Biochemist: The target is a 4-vinyl reductase 4VR domain-containing protein from a Thermoprotei archaeon.

Target sequence: MKTWEINRAGYRVTDYWAKASGLKGGDLAIVAFEAVKEFNWISDYEIVKFDLAKPDIMFRVWDLMDCTPFRGKEKKTTSHYFRGIVSGFISKLADKRIVFIETKCIAKGDPYCEFRTERTL

Starting minibinder: DEKDEMKKFFIFDLKKYEKSEKKLEKKLKKILKKNGINGGDDDGTEKFLKYLVKVMKVTFRFLIYLVIMDD

A model of the two together, with the target as the first chain:
């Protein structure tokens, strides 16, 4: 839908944060997840895997705003906006195109939403 | 319809924005100190932290508006 445009916005926001803060890589990623948490887009997060070079990134978030209204009500994932934003964000950090898939979703009844980098084309 | 319910959730959580600002400042300070960024004395460091939090607030509002304006 508008995932492509929101992806670009995530990328540009990340670039601005990097320039304003001087942070990069994993530390900038932690700042972003903490901001998402403190601004109530999620209630908590867990970074399970964080390898920008391979790439291989896997993380979990609880009570994701995109999905909370749909908790347990859907047969498919509902994290379209967040997935686009985080893909753009991580693509800027890695300096390469990174796409996430949602492997678990509270909309489907899972206890958290889980995202992992999509393997190579 | 599902979009409208999700958008109401975004709007509802905006009112909590100012309460979370101080928590974000605390966490940001810790990460900046770890990286040796603006590790100087009180007034300069505090102004820099408030600036960064303001940048993050503005950019989050921009992202929220993109979501809300989506058809």
């Amino acid at each position: 839908m508008k995932t492509w445009e929101i992806n670009r916005a995530g990328y540009r926001v990340t670039d601005y944060w990097a320039k304003a803060s001087g942070l990069k890589g994993g530390d900038l990623a932690i700042v972003a997840f903490e901001a998402v948490k403190e601004f109530n887009w999620i209630s908590d997060y867990e970074i399970v895997k964080f390898d920008l070079a391979k790439p291989d990134i896997m993380f979990r978030v609880w009570d994701l705003m995109d999905c909370t209204p749909f908790r347990g009500k859907e047969k498919k994932t509902t994290s379209h906006y967040f997935r686009g934003i985080v893909s753009g964000f991580i693509s800027k950090l890695a300096d390469k195109r990174i796409v996430f898939i949602e492997t678990k979703c509270i909309a489907k009844g899972d206890p958290y939403c889980e995202f992992r980098t999509e393997r190579t084309l | 319809d599902e979009k409208d319910e999700m958008k109401k959730f975004f709007i509802f959580d905006l009112k909590k924005y100012e309460k979370s600002e101080k928590k974000l400042e605390k966490k940001l300070k810790k990460i900046l100190k770890k990286n040796g960024i603006n590790g100087g004395d009180d007034d300069g460091t505090e102004k820099f932290l408030k600036y960064l939090v303001k940048v993050m607030k503005v950019t989050f509002r921009f992202l929220i508006y993109l979501v809300i304006m989506d058809d």

Structural biologist: The structures and binding effects, however plausible, are all computed rather than measured.

Biochemist: What does F9P + F60H do to the binder?

Structural biologist: Predicted affinity decreases, and the variant cannot be placed reliably. In the starting binder, F9 rests against target M65, T68 and P69, while F60 sits among target W17, A35, V36, F39 and W41. Proline probably disturbs the first helix, and histidine is rather polar for that hydrophobic pocket. Either could be responsible.

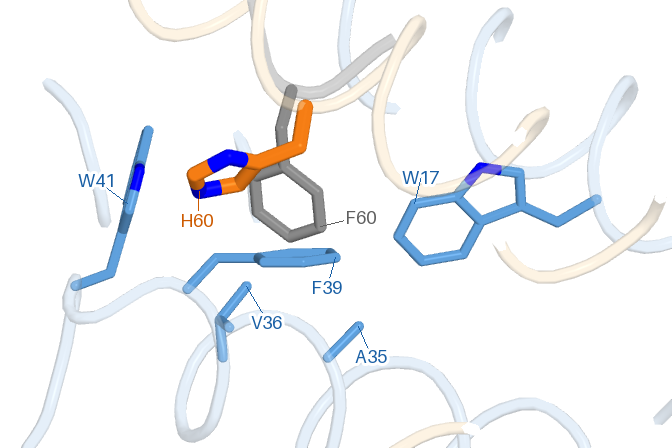
Binder F60H beside target W17, F39 and W41, with the old side chain gray, the new one orange and target residues blue. Throughout, dashed lines are the polar contacts of just the one model drawn; a bond that most other predictions lack is treated as absent in the text.

Biochemist: How about K27R + M56P?

Structural biologist: This is expected to be a much weaker binder, with no dependable binding geometry. Binder K27 forms a salt bridge with target E34, which arginine could in principle preserve. Binder M56 touches target W17 and V31 from within the second helix, so I suspect the proline, which cannot donate a backbone hydrogen bond.

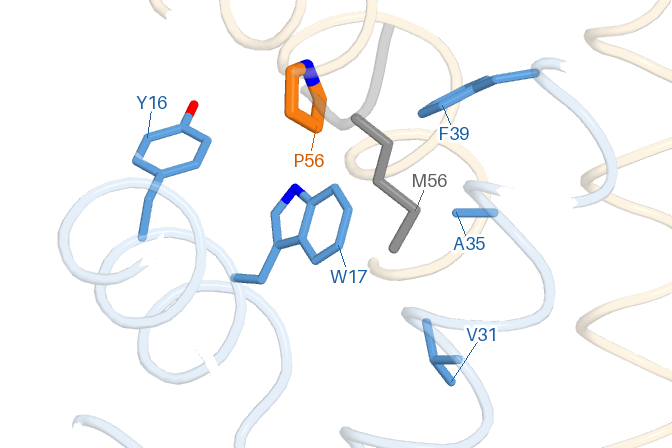
Binder M56P with target W17, V31 and F39.

Biochemist: And V55I alone?

Structural biologist: Predicted affinity is essentially unchanged. Both side chains lie against target Y16, and the extra carbon finds no new partner. The starting sequence remains the best design so far.

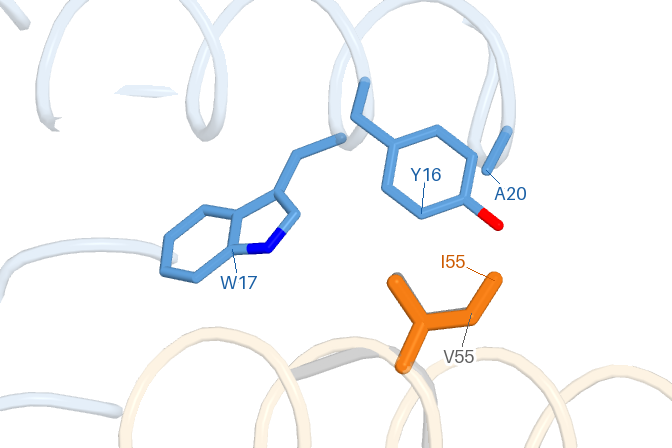
Binder V55I with target Y16, W17 and A20.

Biochemist: What happens with M6L + Y17M?

Structural biologist: Predicted affinity increases, making this the best design so far. In the first helix, L6 keeps methionine's contacts with target D66 and Y81 and trades F70 for P69. Binder M17 meets target F39, as tyrosine does. Elsewhere, binder L24 gains target E34 and binder L63 gains target I85, though binder K23 loses target E38. The helices may settle more snugly, but neither mutation can be credited alone.

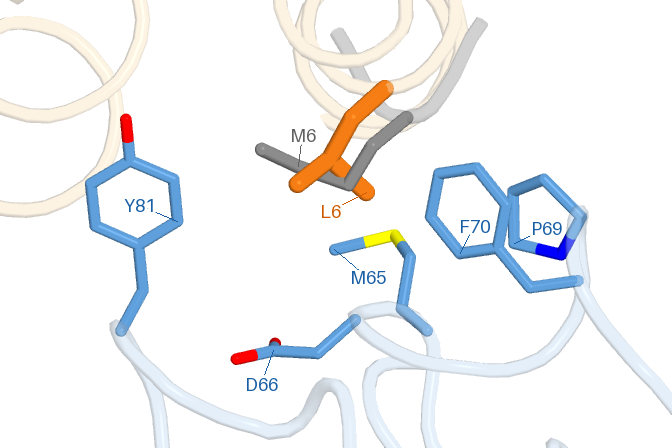
Binder M6L with target D66, P69, F70 and Y81.

Biochemist: Building on that, what about L6F + L66F?

Structural biologist: The variant is expected to be a weaker binder. Binder F6 retains target D66 and Y81 but loses P69. Near the end of the second helix, F66 keeps target I6 and exchanges M1 for A9. Rigid rings may fit these spots less well, and both leucines stay.

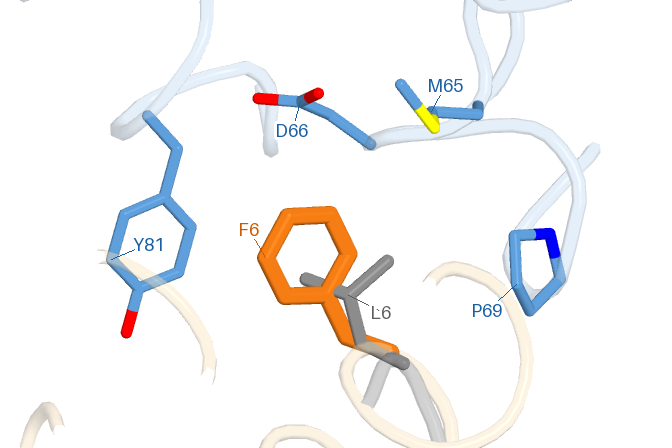
Binder L6F with target D66, P69 and Y81.

Biochemist: Where does D13Y + L24K lead?

Structural biologist: To a large decrease in predicted affinity, and an uncertain placement. In the best design so far, D13 hydrogen-bonds to target W41 and touches M65, while L24 nestles against target E34, A35, E38 and F39. Lysine might seem suited to those glutamates, but it probably puts charge where a nonpolar side chain covers A35 and F39. The bulky tyrosine could also contribute.

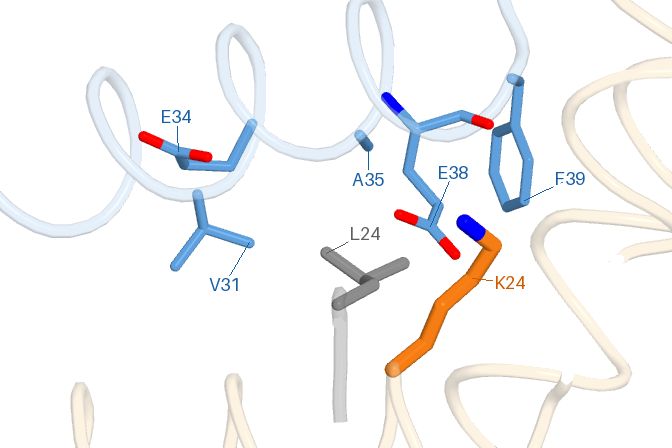
Binder L24K, overlaid on the earlier design's pose, with target E34, A35, E38 and F39.

Biochemist: What comes of I37V + F48Y + Y51F + D70E?

Structural biologist: Predicted affinity goes down. In the loop between the binder's helices, I37 contacts target G22, whereas valine only grazes S21. Binder Y48 gains a hydrogen bond to the backbone of target A20, and position 51 remains marginal. Near the binder's end, E70 keeps the hydrogen bond to target Y81 but loses aspartate's bond to the M1 backbone. Binder L6, F9 and D13 also shed contacts, so these scattered losses apparently outweigh the gains.

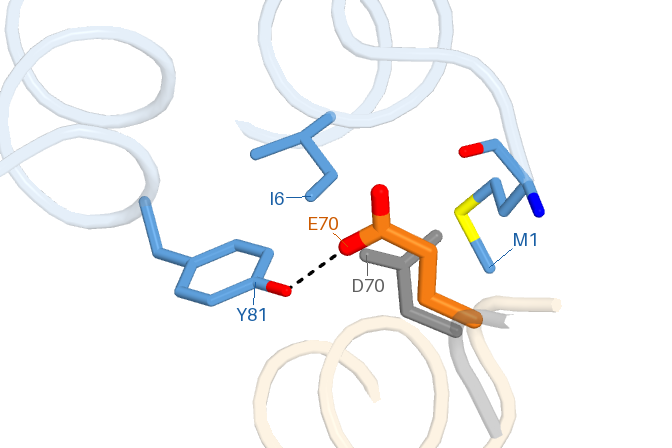
Binder D70E with target M1, I6 and Y81.

Biochemist: And K16I + E21A + L24A + F62L?

Structural biologist: A far weaker binder is expected, and its position on the target is unresolved. Binder K16 only brushes target N40, and binder F62 hardly reaches target A9 and V13. Binder E21 makes a backbone hydrogen bond with target E38. The likeliest cause is L24A, which removes most of the side chain covering target A35 and F39, although it is not isolated here.

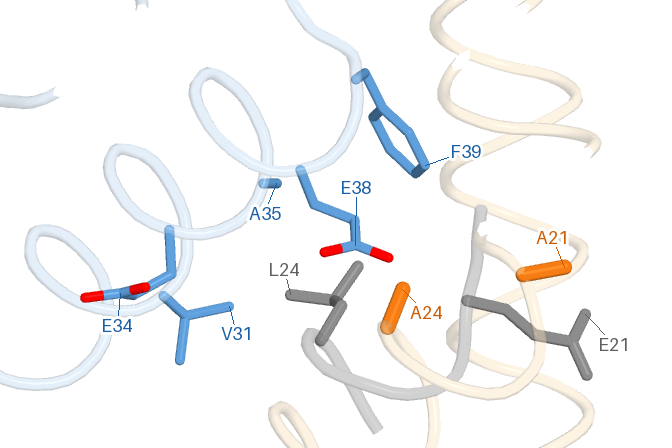
Binder L24A and E21A, overlaid on the earlier design's pose, with target A35, E38 and F39.

Biochemist: How does D13K + M56I fare?

Structural biologist: It is expected to be a stronger binder and becomes the best design so far. Binder K13 gives up aspartate's hydrogen bond to target W41 for one to the N40 backbone, and lies along N40 and M65. Binder I56 keeps target W17 and switches from V31 to F39. Binder F10 also shifts from target W41 to Y81. Lysine's reach and isoleucine's fit between aromatic rings could both help.

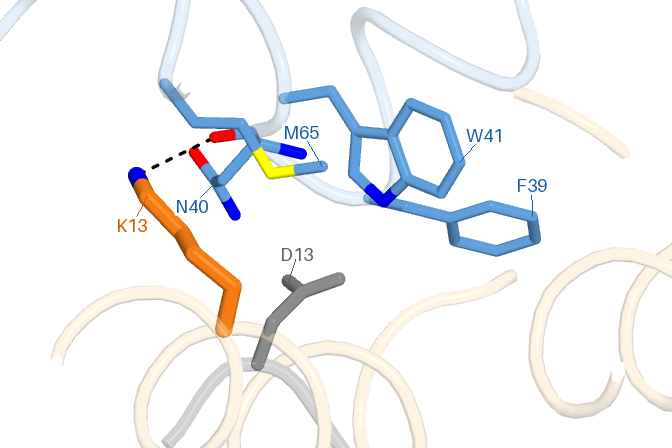
Binder D13K with target N40, W41 and M65.

Biochemist: From there, what does K16R + L24Y do?

Structural biologist: Predicted affinity decreases sharply, and no trustworthy arrangement emerges. Binder K16 now touches target N40, and arginine keeps its charge. Tyrosine may be too big for leucine's place against target A35 and F39. Charged, small and aromatic replacements for binder L24 all accompany large predicted losses, which suggests a close fit, though each comes with other mutations.

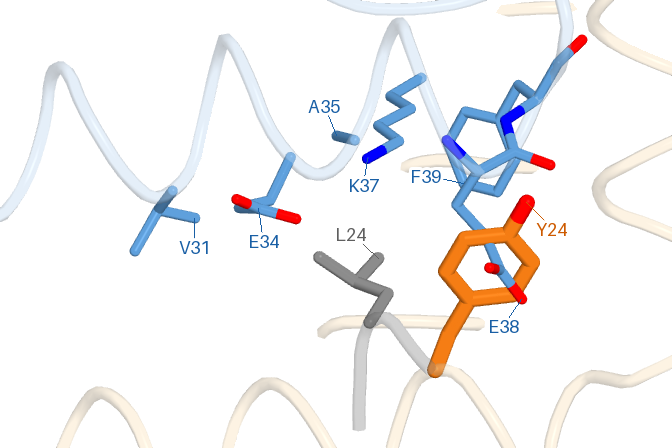
Binder L24Y, overlaid on the earlier design's pose, with target E34, A35, E38 and F39.

Biochemist: What about F10N + M17Q?

Structural biologist: This variant is expected to bind much more weakly. Binder F10 spans target M65, D66 and Y81, but asparagine scarcely reaches M65. Binder Q17 keeps target F39 and adds N40, while neighbors along the first helix lose contacts. Removing the ring's nonpolar surface is the more likely cause.

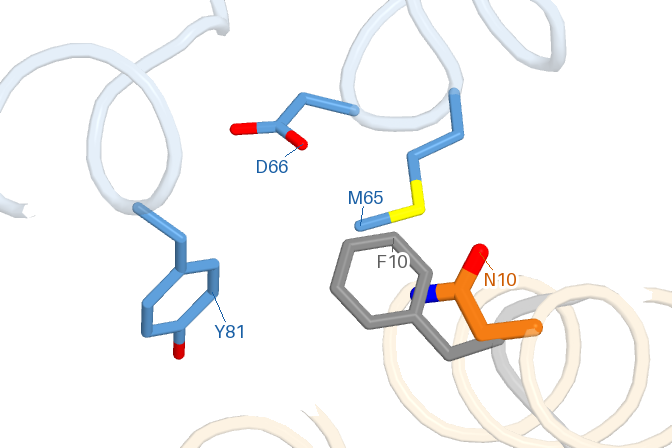
Binder F10N with target M65, D66 and Y81.

Biochemist: And K23E + I56M?

Structural biologist: There is a decrease in predicted affinity. Binder M56 returns to target V31 and lets go of F39, keeping W17. Binder position 23 retains its backbone hydrogen bond with target E38, but now carries a negative charge near that glutamate. Repulsion, the lost F39 contact or both could explain it.

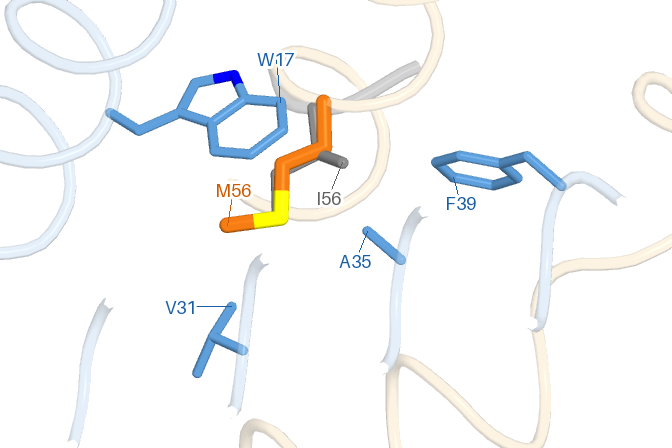
Binder I56M with target W17, V31 and F39.

Biochemist: What is the effect of F10R + L63V?

Structural biologist: Expect a weaker binder. Binder R10 forms a salt bridge with target D66 and still touches Y81, but loses M65. In the second helix, V63 keeps target W41 and I85 while falling short of A9 and V13. The new charge pair apparently cannot repay the lost hydrophobic contact.

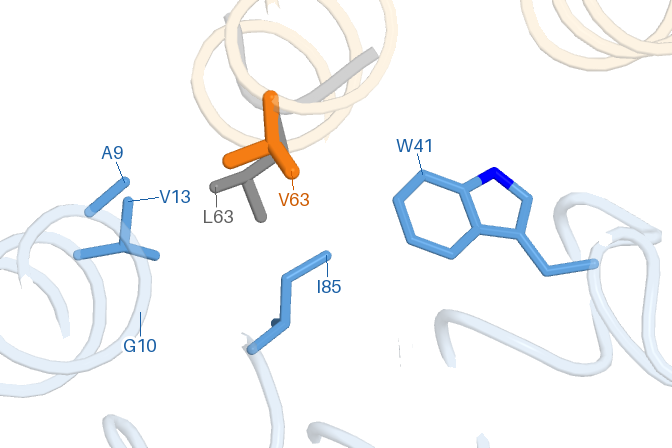
Binder L63V with target A9, V13, W41 and I85.

Biochemist: How about I64Y?

Structural biologist: Predicted affinity rises, and this single mutation gives the new best design so far. Binder I64 touches only target W41. Tyrosine keeps that contact, reaches M65 and hydrogen-bonds to the F39 backbone. Binder F10 and V67 also gain target W41, while a few other contacts lapse, including binder K13's bond to the target N40 backbone. The site seems to suit a ring with a polar tip.

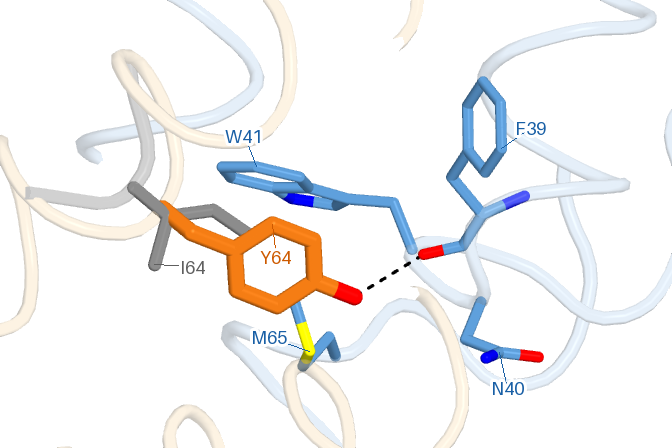
Binder I64Y with target F39, W41 and M65.

Biochemist: What does K15Q do?

Structural biologist: Predicted affinity stays about level. Neither side chain makes a lasting contact with the target from this spot on the first helix, and lysine is retained.

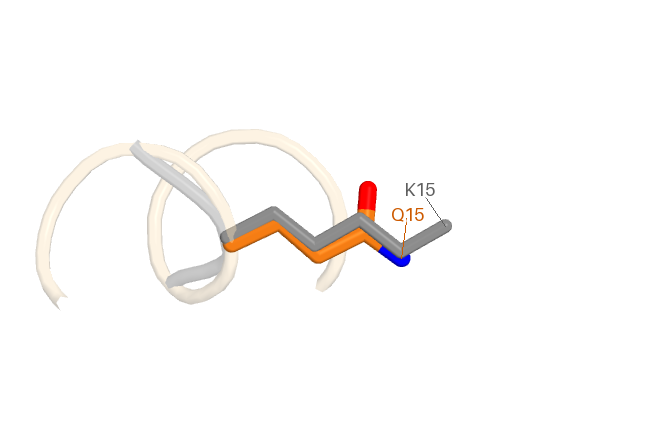
Binder K15Q, with no target residue close enough to be drawn.

Biochemist: And E2H + F9Y + S20G + L63F?

Structural biologist: This is expected to be a stronger binder, and all these mutations carry forward. Binder E2 sits near the like-charged target E74, whereas histidine hydrogen-bonds to it and keeps the F70 contact. Binder Y9 preserves contacts with target M65, T68 and P69. Binder G20 loses serine's hydrogen bond to target E38, and binder positions 21 to 23 lose their backbone bonds to it. Binder F63 adds target A9 and G10 to leucine's V13, W41 and I85. Relieved repulsion and a fuller pocket are plausible reasons, but their shares are unknown.

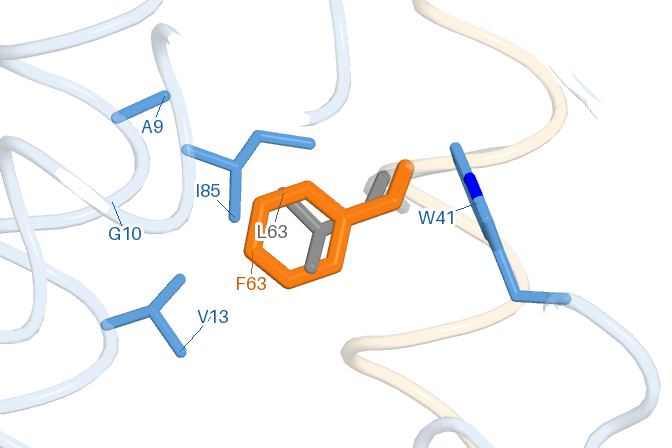
Binder L63F with target A9, G10, V13, W41 and I85.

Biochemist: What does V55I do in this background?

Structural biologist: Again, predicted affinity hardly moves. Either residue simply touches target Y16, so valine stays.

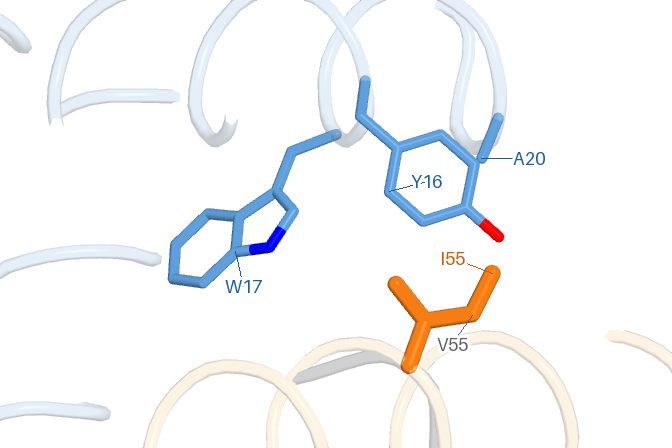
Binder V55I with target Y16, W17 and A20.

Biochemist: Which design is best overall?

Structural biologist: The one carrying E2H + M6L + F9Y + D13K + Y17M + S20G + M56I + L63F + I64Y. It is expected to be a much stronger binder than the start, and its interface is modelled with confidence.

Final sequence: DHKDELKKYFIFKLKKMEKGEKKLEKKLKKILKKNGINGGDDDGTEKFLKYLVKVIKVTFRFFYYLVIMDD

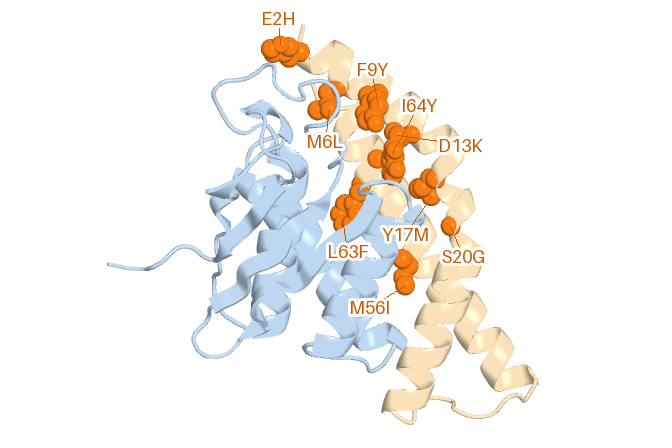
The whole final complex, with the target pale blue, the binder pale orange and side chains that differ from the start as orange spheres.

Biochemist: So what does this target want from a binder?

Structural biologist: The predictions favor well-fitted hydrophobic side chains around target W17, F39, W41 and M65. On the binder's first helix, that means leucine at 6, aromatic rings at 9 and 10, and leucine at 24 against target A35 and F39. On the second, it means isoleucine at 56, phenylalanine at 60 and 63, and tyrosine at 64, whose hydroxyl reaches the target backbone. Only that tyrosine's benefit is shown in isolation.

Around this core, they favor polar partners: binder H2 for target E74, binder K13 for target N40, binder K27 for target E34, and binder D70 for target M1 and Y81. Binder positions 15 and 55 tolerate the conservative changes tried. The predictions argue against prolines within the helices, polar replacements at binder positions 10 and 60, shrinking 63, replacing L24, and adding negative charge near target E38.